# Side-chain requirements of a minibinder for a Rufibacter gp6-like protein

The target is a phage gp6-like head-tail connector protein from Rufibacter, or possibly one domain of it: METQEKSLEELQEILAKLNLLKAEEAETASMLLAYLHNSLDVFKYMFRNGYTEEQPSHVINYCIMKLEFAKKQIENEEVEEGLAFTKSVIMFFIKETTLAELTEEPETF

The starting design is a minibinder of 89 residues: SLRKEIVEVLREVRKAFGGNPHFSKHFFLLVRNDSTKEAVAFVRSLARENSDMSPEEIEEFIAKLEEVLKILKGMSDEELKSILREVAQ

The site is largely helical. The target presents His58, Asn61, Tyr62, Met65, Lys66, Phe69 and Lys72 along one helix, with Phe85 and Phe92 nearby. The binder meets this surface mainly through helices 2 and 3, helped by Phe17 of helix 1 and the connecting loops. All structures and binding effects described here are computed, not measured. Each variant is built on and compared with the baseline, the best design up to that point.

## The helical face around target Met65 and Phe69

F17A with L46M, set against the baseline, leaves the predicted binding advantage with the baseline. Binder Phe17 in helix 1 and Leu46 in helix 3 both rest against target Met65, and the variant cannot be placed reliably on the target. Poorer enclosure of the methionine is a plausible cause, although the effects of the two mutations cannot be separated.

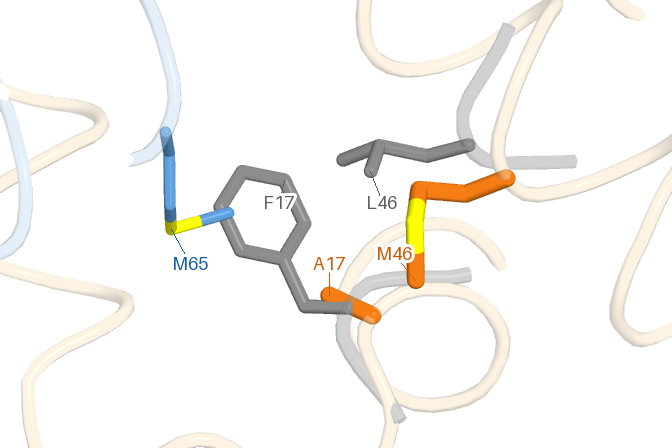
F17A and L46M beside target Met65, overlaid on the baseline pose, with old side chains in gray, new ones in orange and target residues in blue. The close-ups each come from a single predicted structure, whose polar contacts are dashed; the text goes by what most predictions agree on, which may be fewer bonds.

Checked in silico, H26M with S45F looks like an upgrade, and the pair enters the baseline. In binder helix 2, Met26 gives up the histidine's hydrogen bonds but still lies against target His58, Asn61, Tyr62 and Met65. In helix 3, Phe45 reaches target Lys72 as well as Phe69, which the serine already touches. Binder Leu29 and Leu30 gain contact with target Val59 and Tyr62 respectively, while binder Glu49 loses its salt bridge to Lys72. Broader nonpolar packing appears to outweigh the polar losses, but this comparison credits neither mutation alone.

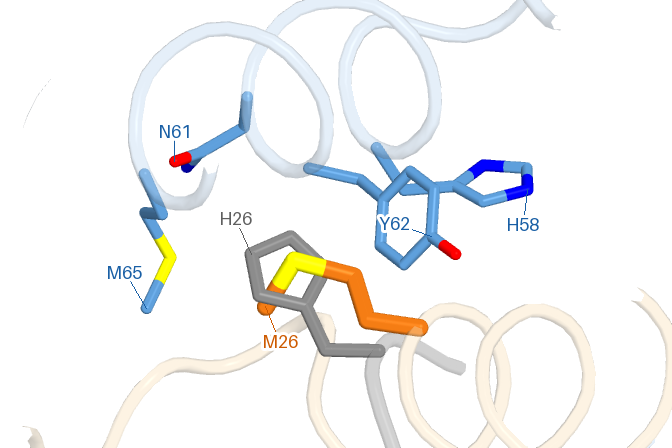
H26M among target His58, Asn61, Tyr62 and Met65.

The F45D variant shows greatly reduced predicted binding. The ring that covers target Phe69 and Lys72 gives way to a short carboxylate, and no dependable complex emerges. Although aspartate could in principle pair with the lysine, this position seems to need nonpolar surface more than a complementary charge.

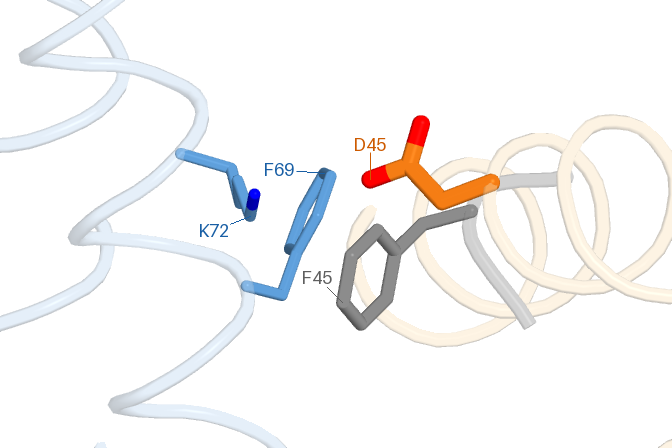
F45D overlaid on the baseline pose, with target Phe69 and Lys72.

Applied to this binder, M26W is predicted to be strongly detrimental to binding. Binder Met26 fits among target His58, Asn61, Tyr62 and Met65, whereas the tryptophan variant has no well-defined binding mode. A rigid indole is probably too large for a space that accepts methionine or histidine.

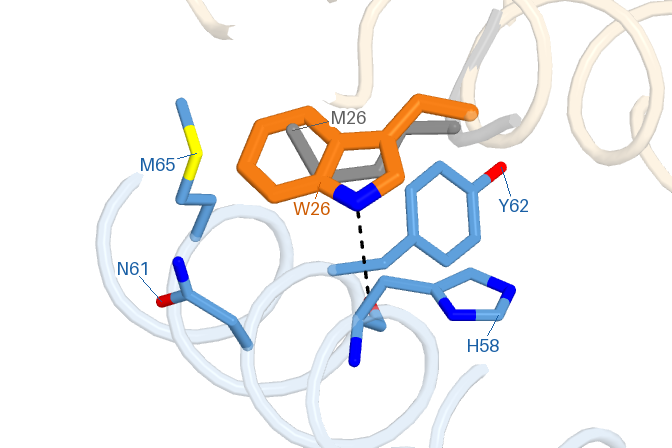
M26W with target His58, Asn61, Tyr62 and Met65.

## Aromatic contacts across the site

Between N33Y and the baseline, predicted binding is about even, so the asparagine stays. Binder Asn33, at the end of helix 2, touches target Phe92, and tyrosine does the same. The larger ring finds no new partner.

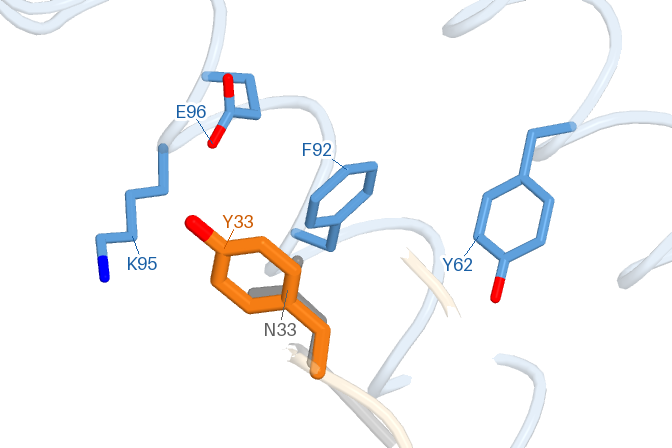
N33Y near target Tyr62, Phe92, Lys95 and Glu96.

Assessed computationally, F17W looks like a downgrade. Both phenylalanine and tryptophan reach target Met65 from binder helix 1, so the contacts do not explain the loss. The larger ring may simply fit less comfortably.

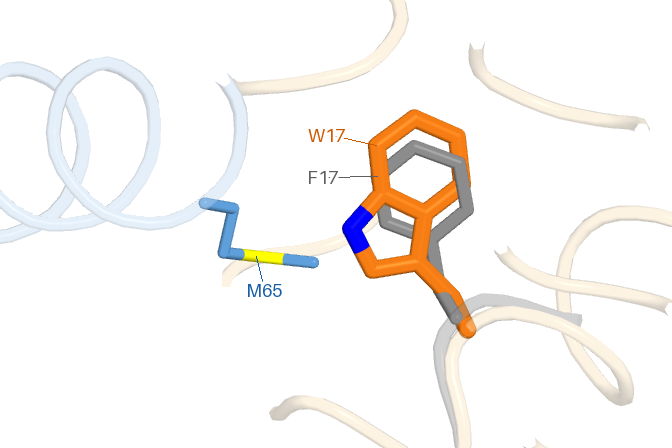
F17W beside target Met65.

The N33F variant shows essentially unchanged binding in the prediction and is not kept. Like asparagine and tyrosine, binder Phe33 meets only target Phe92. An aromatic ring, with or without a hydroxyl, apparently adds little here despite its aromatic neighbor.

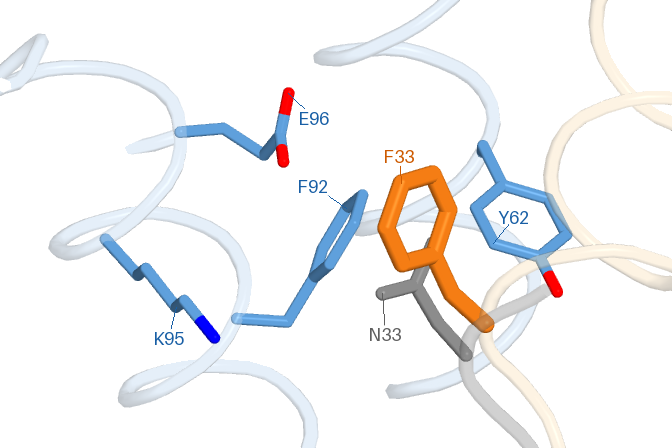
N33F near target Tyr62, Phe92, Lys95 and Glu96.

In this binder, F42Y is expected to be detrimental to binding. Tyr42 in helix 3 retains the phenylalanine's contacts with target Met65, Lys66 and Phe69, but binder Leu30 parts from target Tyr62. The added hydroxyl may be costly to bury, or may displace the neighboring packing.

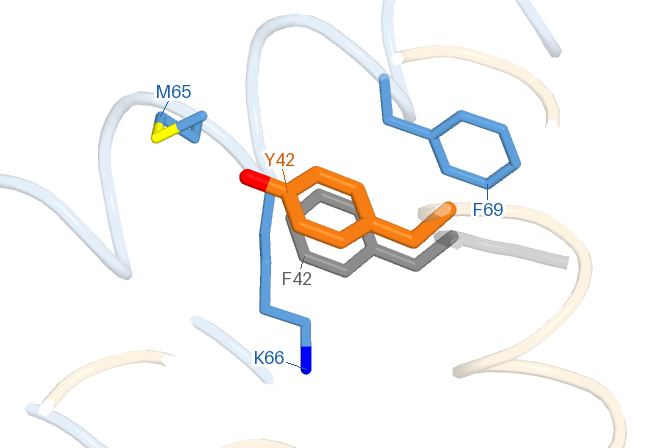
F42Y against target Met65, Lys66 and Phe69.

## The start of helix 2 and its preceding loop

Comparing S24M with the baseline gives the baseline a large predicted advantage. Binder Ser24 in helix 2 only grazes target Phe109, yet the methionine variant fails to settle into a credible complex. So marginal a contact does not account for the result, and an effect on the binder's own structure is possible.

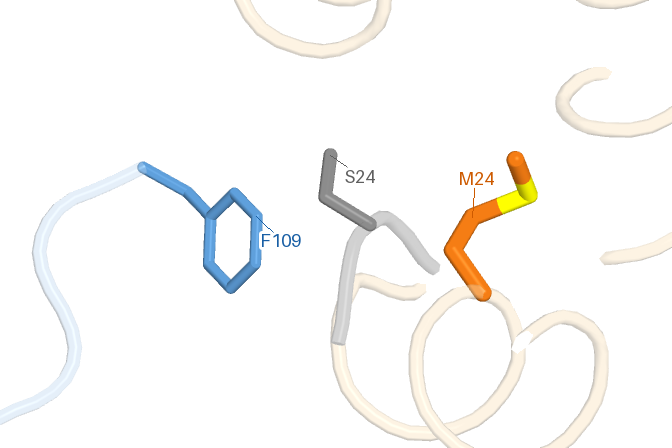
S24M overlaid on the baseline pose, near target Phe109.

Tested in silico, H22Q looks like an improvement and is carried forward. In the baseline, binder loop residue His22 hydrogen-bonds to target Ser57 and leans on His58. Gln22 preserves both interactions and adds a hydrogen bond to target Asn61. Its flexible amide, both donor and acceptor, seems well matched to this polar end of the site.

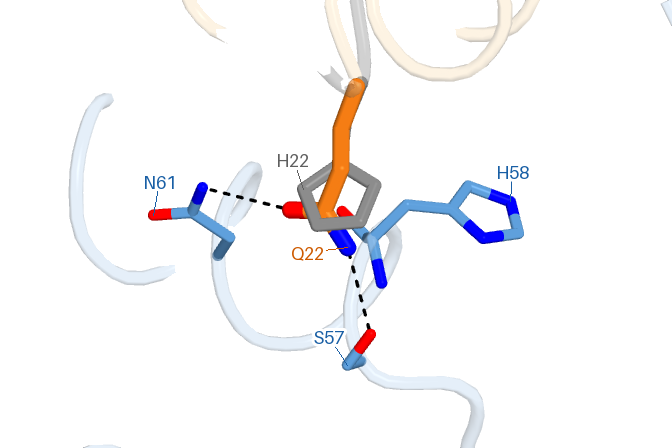
H22Q with target Ser57, His58 and Asn61.

## The packing surfaces of helices 2 and 3

The A41W variant shows sharply reduced modelled binding. Binder Ala41 in helix 3 sits against target Phe69, and with tryptophan there the placement of the binder becomes uncertain. The small methyl group probably allows a close approach that an indole obstructs.

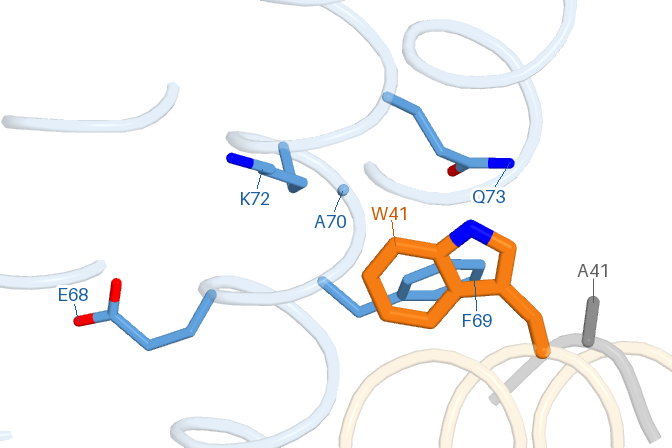
A41W overlaid on the baseline pose, with target Glu68, Phe69, Ala70, Lys72 and Gln73.

Introduced into helix 2, F28K is predicted to be neutral for binding, and the baseline stands. Binder Phe28 lies against target Phe109, whereas lysine finds no lasting partner, and binder Lys25 and Lys81 also lose touch with Phe109. That these contacts can go at no clear cost suggests that this target loop residue contributes little.

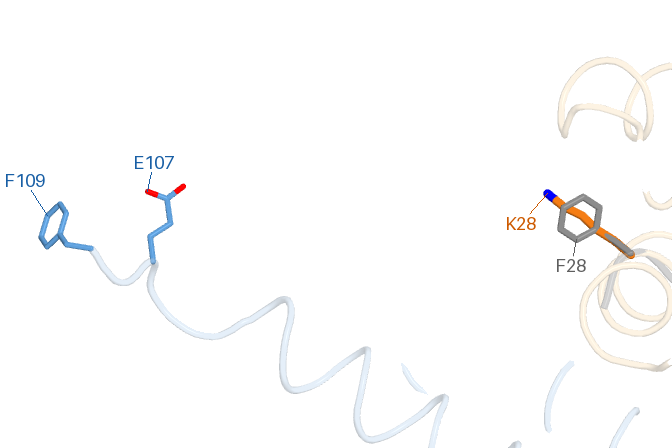
F28K near target Glu107 and Phe109.

F45S versus the baseline comes out heavily in the baseline's favor for predicted binding. Binder Phe45 now spans target Glu68, Phe69 and Lys72, and restoring the original serine leaves no convincing bound arrangement. This reversal isolates one half of the earlier double mutation. Together with F45D, it argues that the ring itself matters, at least alongside binder Met26.

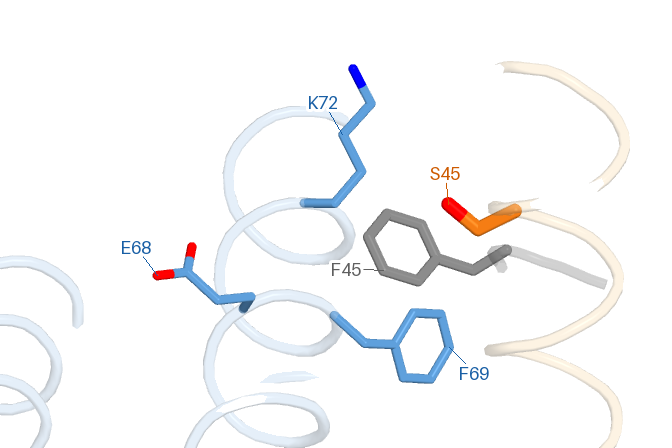
F45S overlaid on the baseline pose, with target Glu68, Phe69 and Lys72.

By computation, L29P with L46I looks like a severe downgrade. Binder Leu29 contacts target Val59, Tyr62 and Phe92, and binder Leu46 contacts target Met65, but the variant cannot be positioned with confidence. Proline lacks the backbone amide hydrogen needed within a helix and may distort helix 2, although isoleucine at position 46 could share the blame.

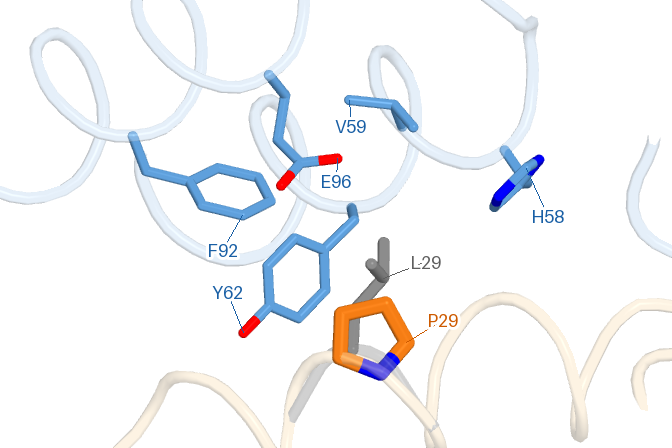
L29P overlaid on the baseline pose, with target His58, Val59, Tyr62, Phe92 and Glu96.

The M26W variant, now made in the presence of Gln22, shows greatly reduced predicted binding. The methionine's contacts with target His58, Asn61, Tyr62 and Met65 again give way to an ill-defined complex. The altered loop apparently makes no extra room for an indole.

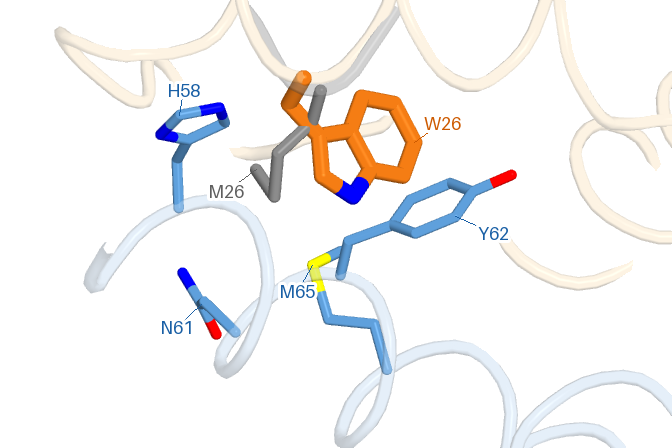
M26W overlaid on the baseline pose, among target His58, Asn61, Tyr62 and Met65.

Applied to the baseline, L29R is predicted to be highly detrimental. Binder Arg29 forms a salt bridge with target Glu96 but abandons the leucine's packing against Val59, Tyr62 and Phe92. An ion pair, which competes with hydration, seems a poor exchange for covering this hydrophobic patch.

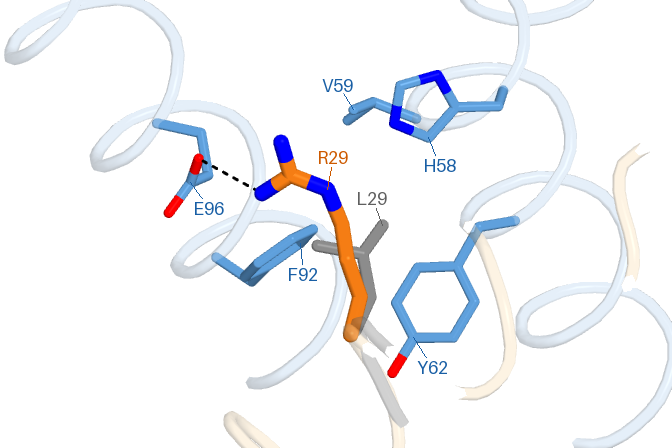
L29R with target His58, Val59, Tyr62, Phe92 and Glu96.

## The His58 edge and the center of the site

K25R against the baseline is a predicted tie, and the lysine is retained. From helix 2, binder Lys25 touches target His58, Glu107 and Phe109, while arginine keeps only His58. As with F28K, contacts with the target's terminal loop appear dispensable.

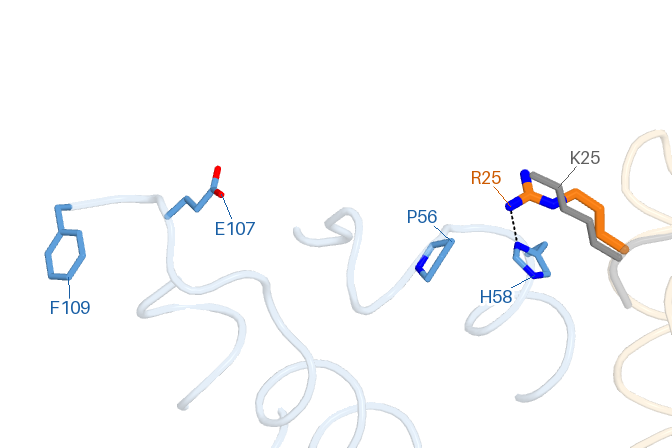
K25R near target Pro56, His58, Glu107 and Phe109.

Examined in silico, K25Y looks like a step down. Binder Tyr25 keeps target His58 and Phe109 and loses Glu107. Because arginine also loses Glu107 without penalty, that contact is an unlikely explanation. A preference for a flexible, positively charged side chain would fit both results.

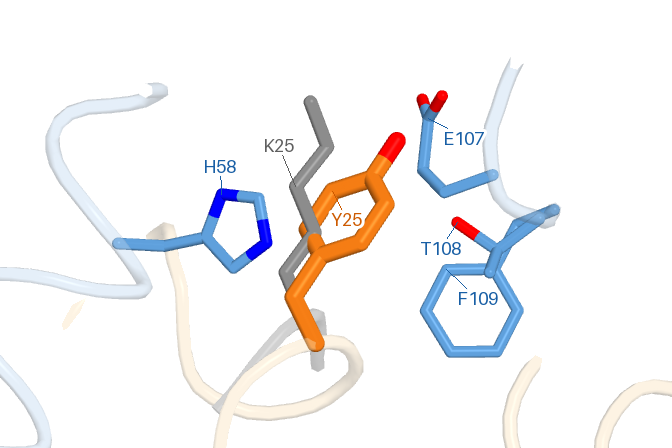
K25Y near target His58, Glu107, Thr108 and Phe109.

The F42I variant shows greatly improved predicted binding and becomes the baseline. Binder Ile42 keeps target Met65 and Phe69, releases Lys66 and gains Phe85. Elsewhere, binder Met26 loses contact with target His58, and binder Leu29 with target Phe92. The compact, branched side chain may let helix 3 seat better on the nonpolar surface, consistent with the predicted order of isoleucine above phenylalanine above tyrosine.

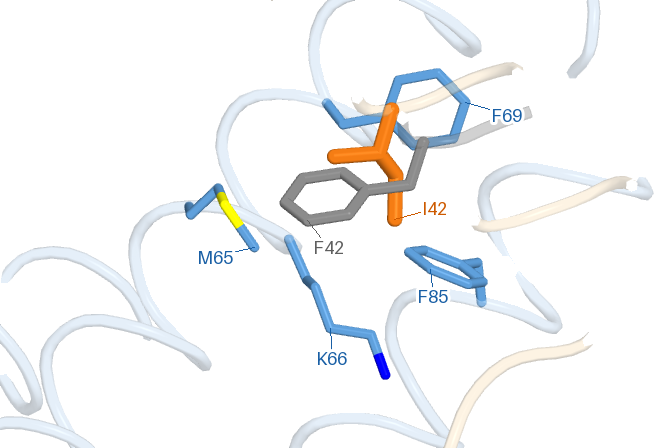
F42I among target Met65, Lys66, Phe69 and Phe85.

## The resulting interface

The best design carries H22Q, H26M, F42I and S45F. Its interface is modelled with confidence, and it is predicted to bind far better than the starting design.

Its sequence is: SLRKEIVEVLREVRKAFGGNPQFSKMFFLLVRNDSTKEAVAIVRFLARENSDMSPEEIEEFIAKLEEVLKILKGMSDEELKSILREVAQ

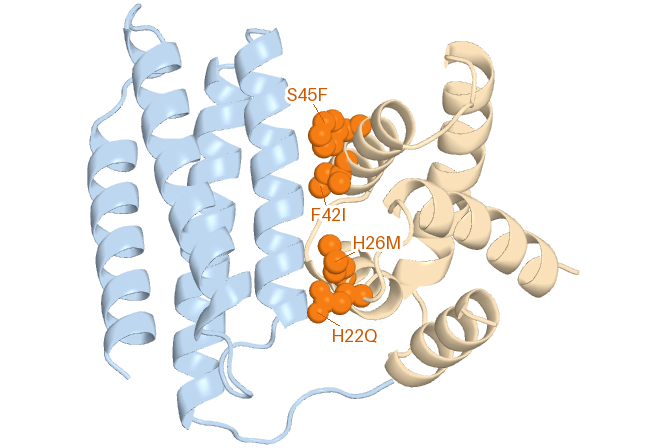
The whole final complex, with the target in pale blue, the binder in pale orange and side chains that differ from the start as orange spheres.

The predictions favor a closely fitted hydrophobic face over target Tyr62, Met65, Phe69 and Phe85. On the binder, this means a compact aliphatic residue at 42, an aromatic ring at 45, leucine at 29 and a small residue at 41. Methionine is accommodated at 26, although its advantage over histidine is never tested alone, and binder Phe17 and Leu46 complete the packing around target Met65. At the polar edge, glutamine is favored at 22, bonding to target Ser57 and Asn61, with lysine or arginine at 25. Binder Asp34 pairs with target Tyr62 and Lys66 in both the starting and final designs, but its importance is untested. Binder positions 28 and 33 tolerate the substitutions tried.

The predictions disfavor added bulk, whether tryptophan at binder positions 17, 26 or 41, tyrosine at 25 or 42, or methionine at 24. They also argue against small polar or acidic residues at 45, arginine at 29 and, less certainly, proline within helix 2. Overall, they favor nonpolar side chains sized to the available space at the center of the site, with hydrogen bonding at its margin.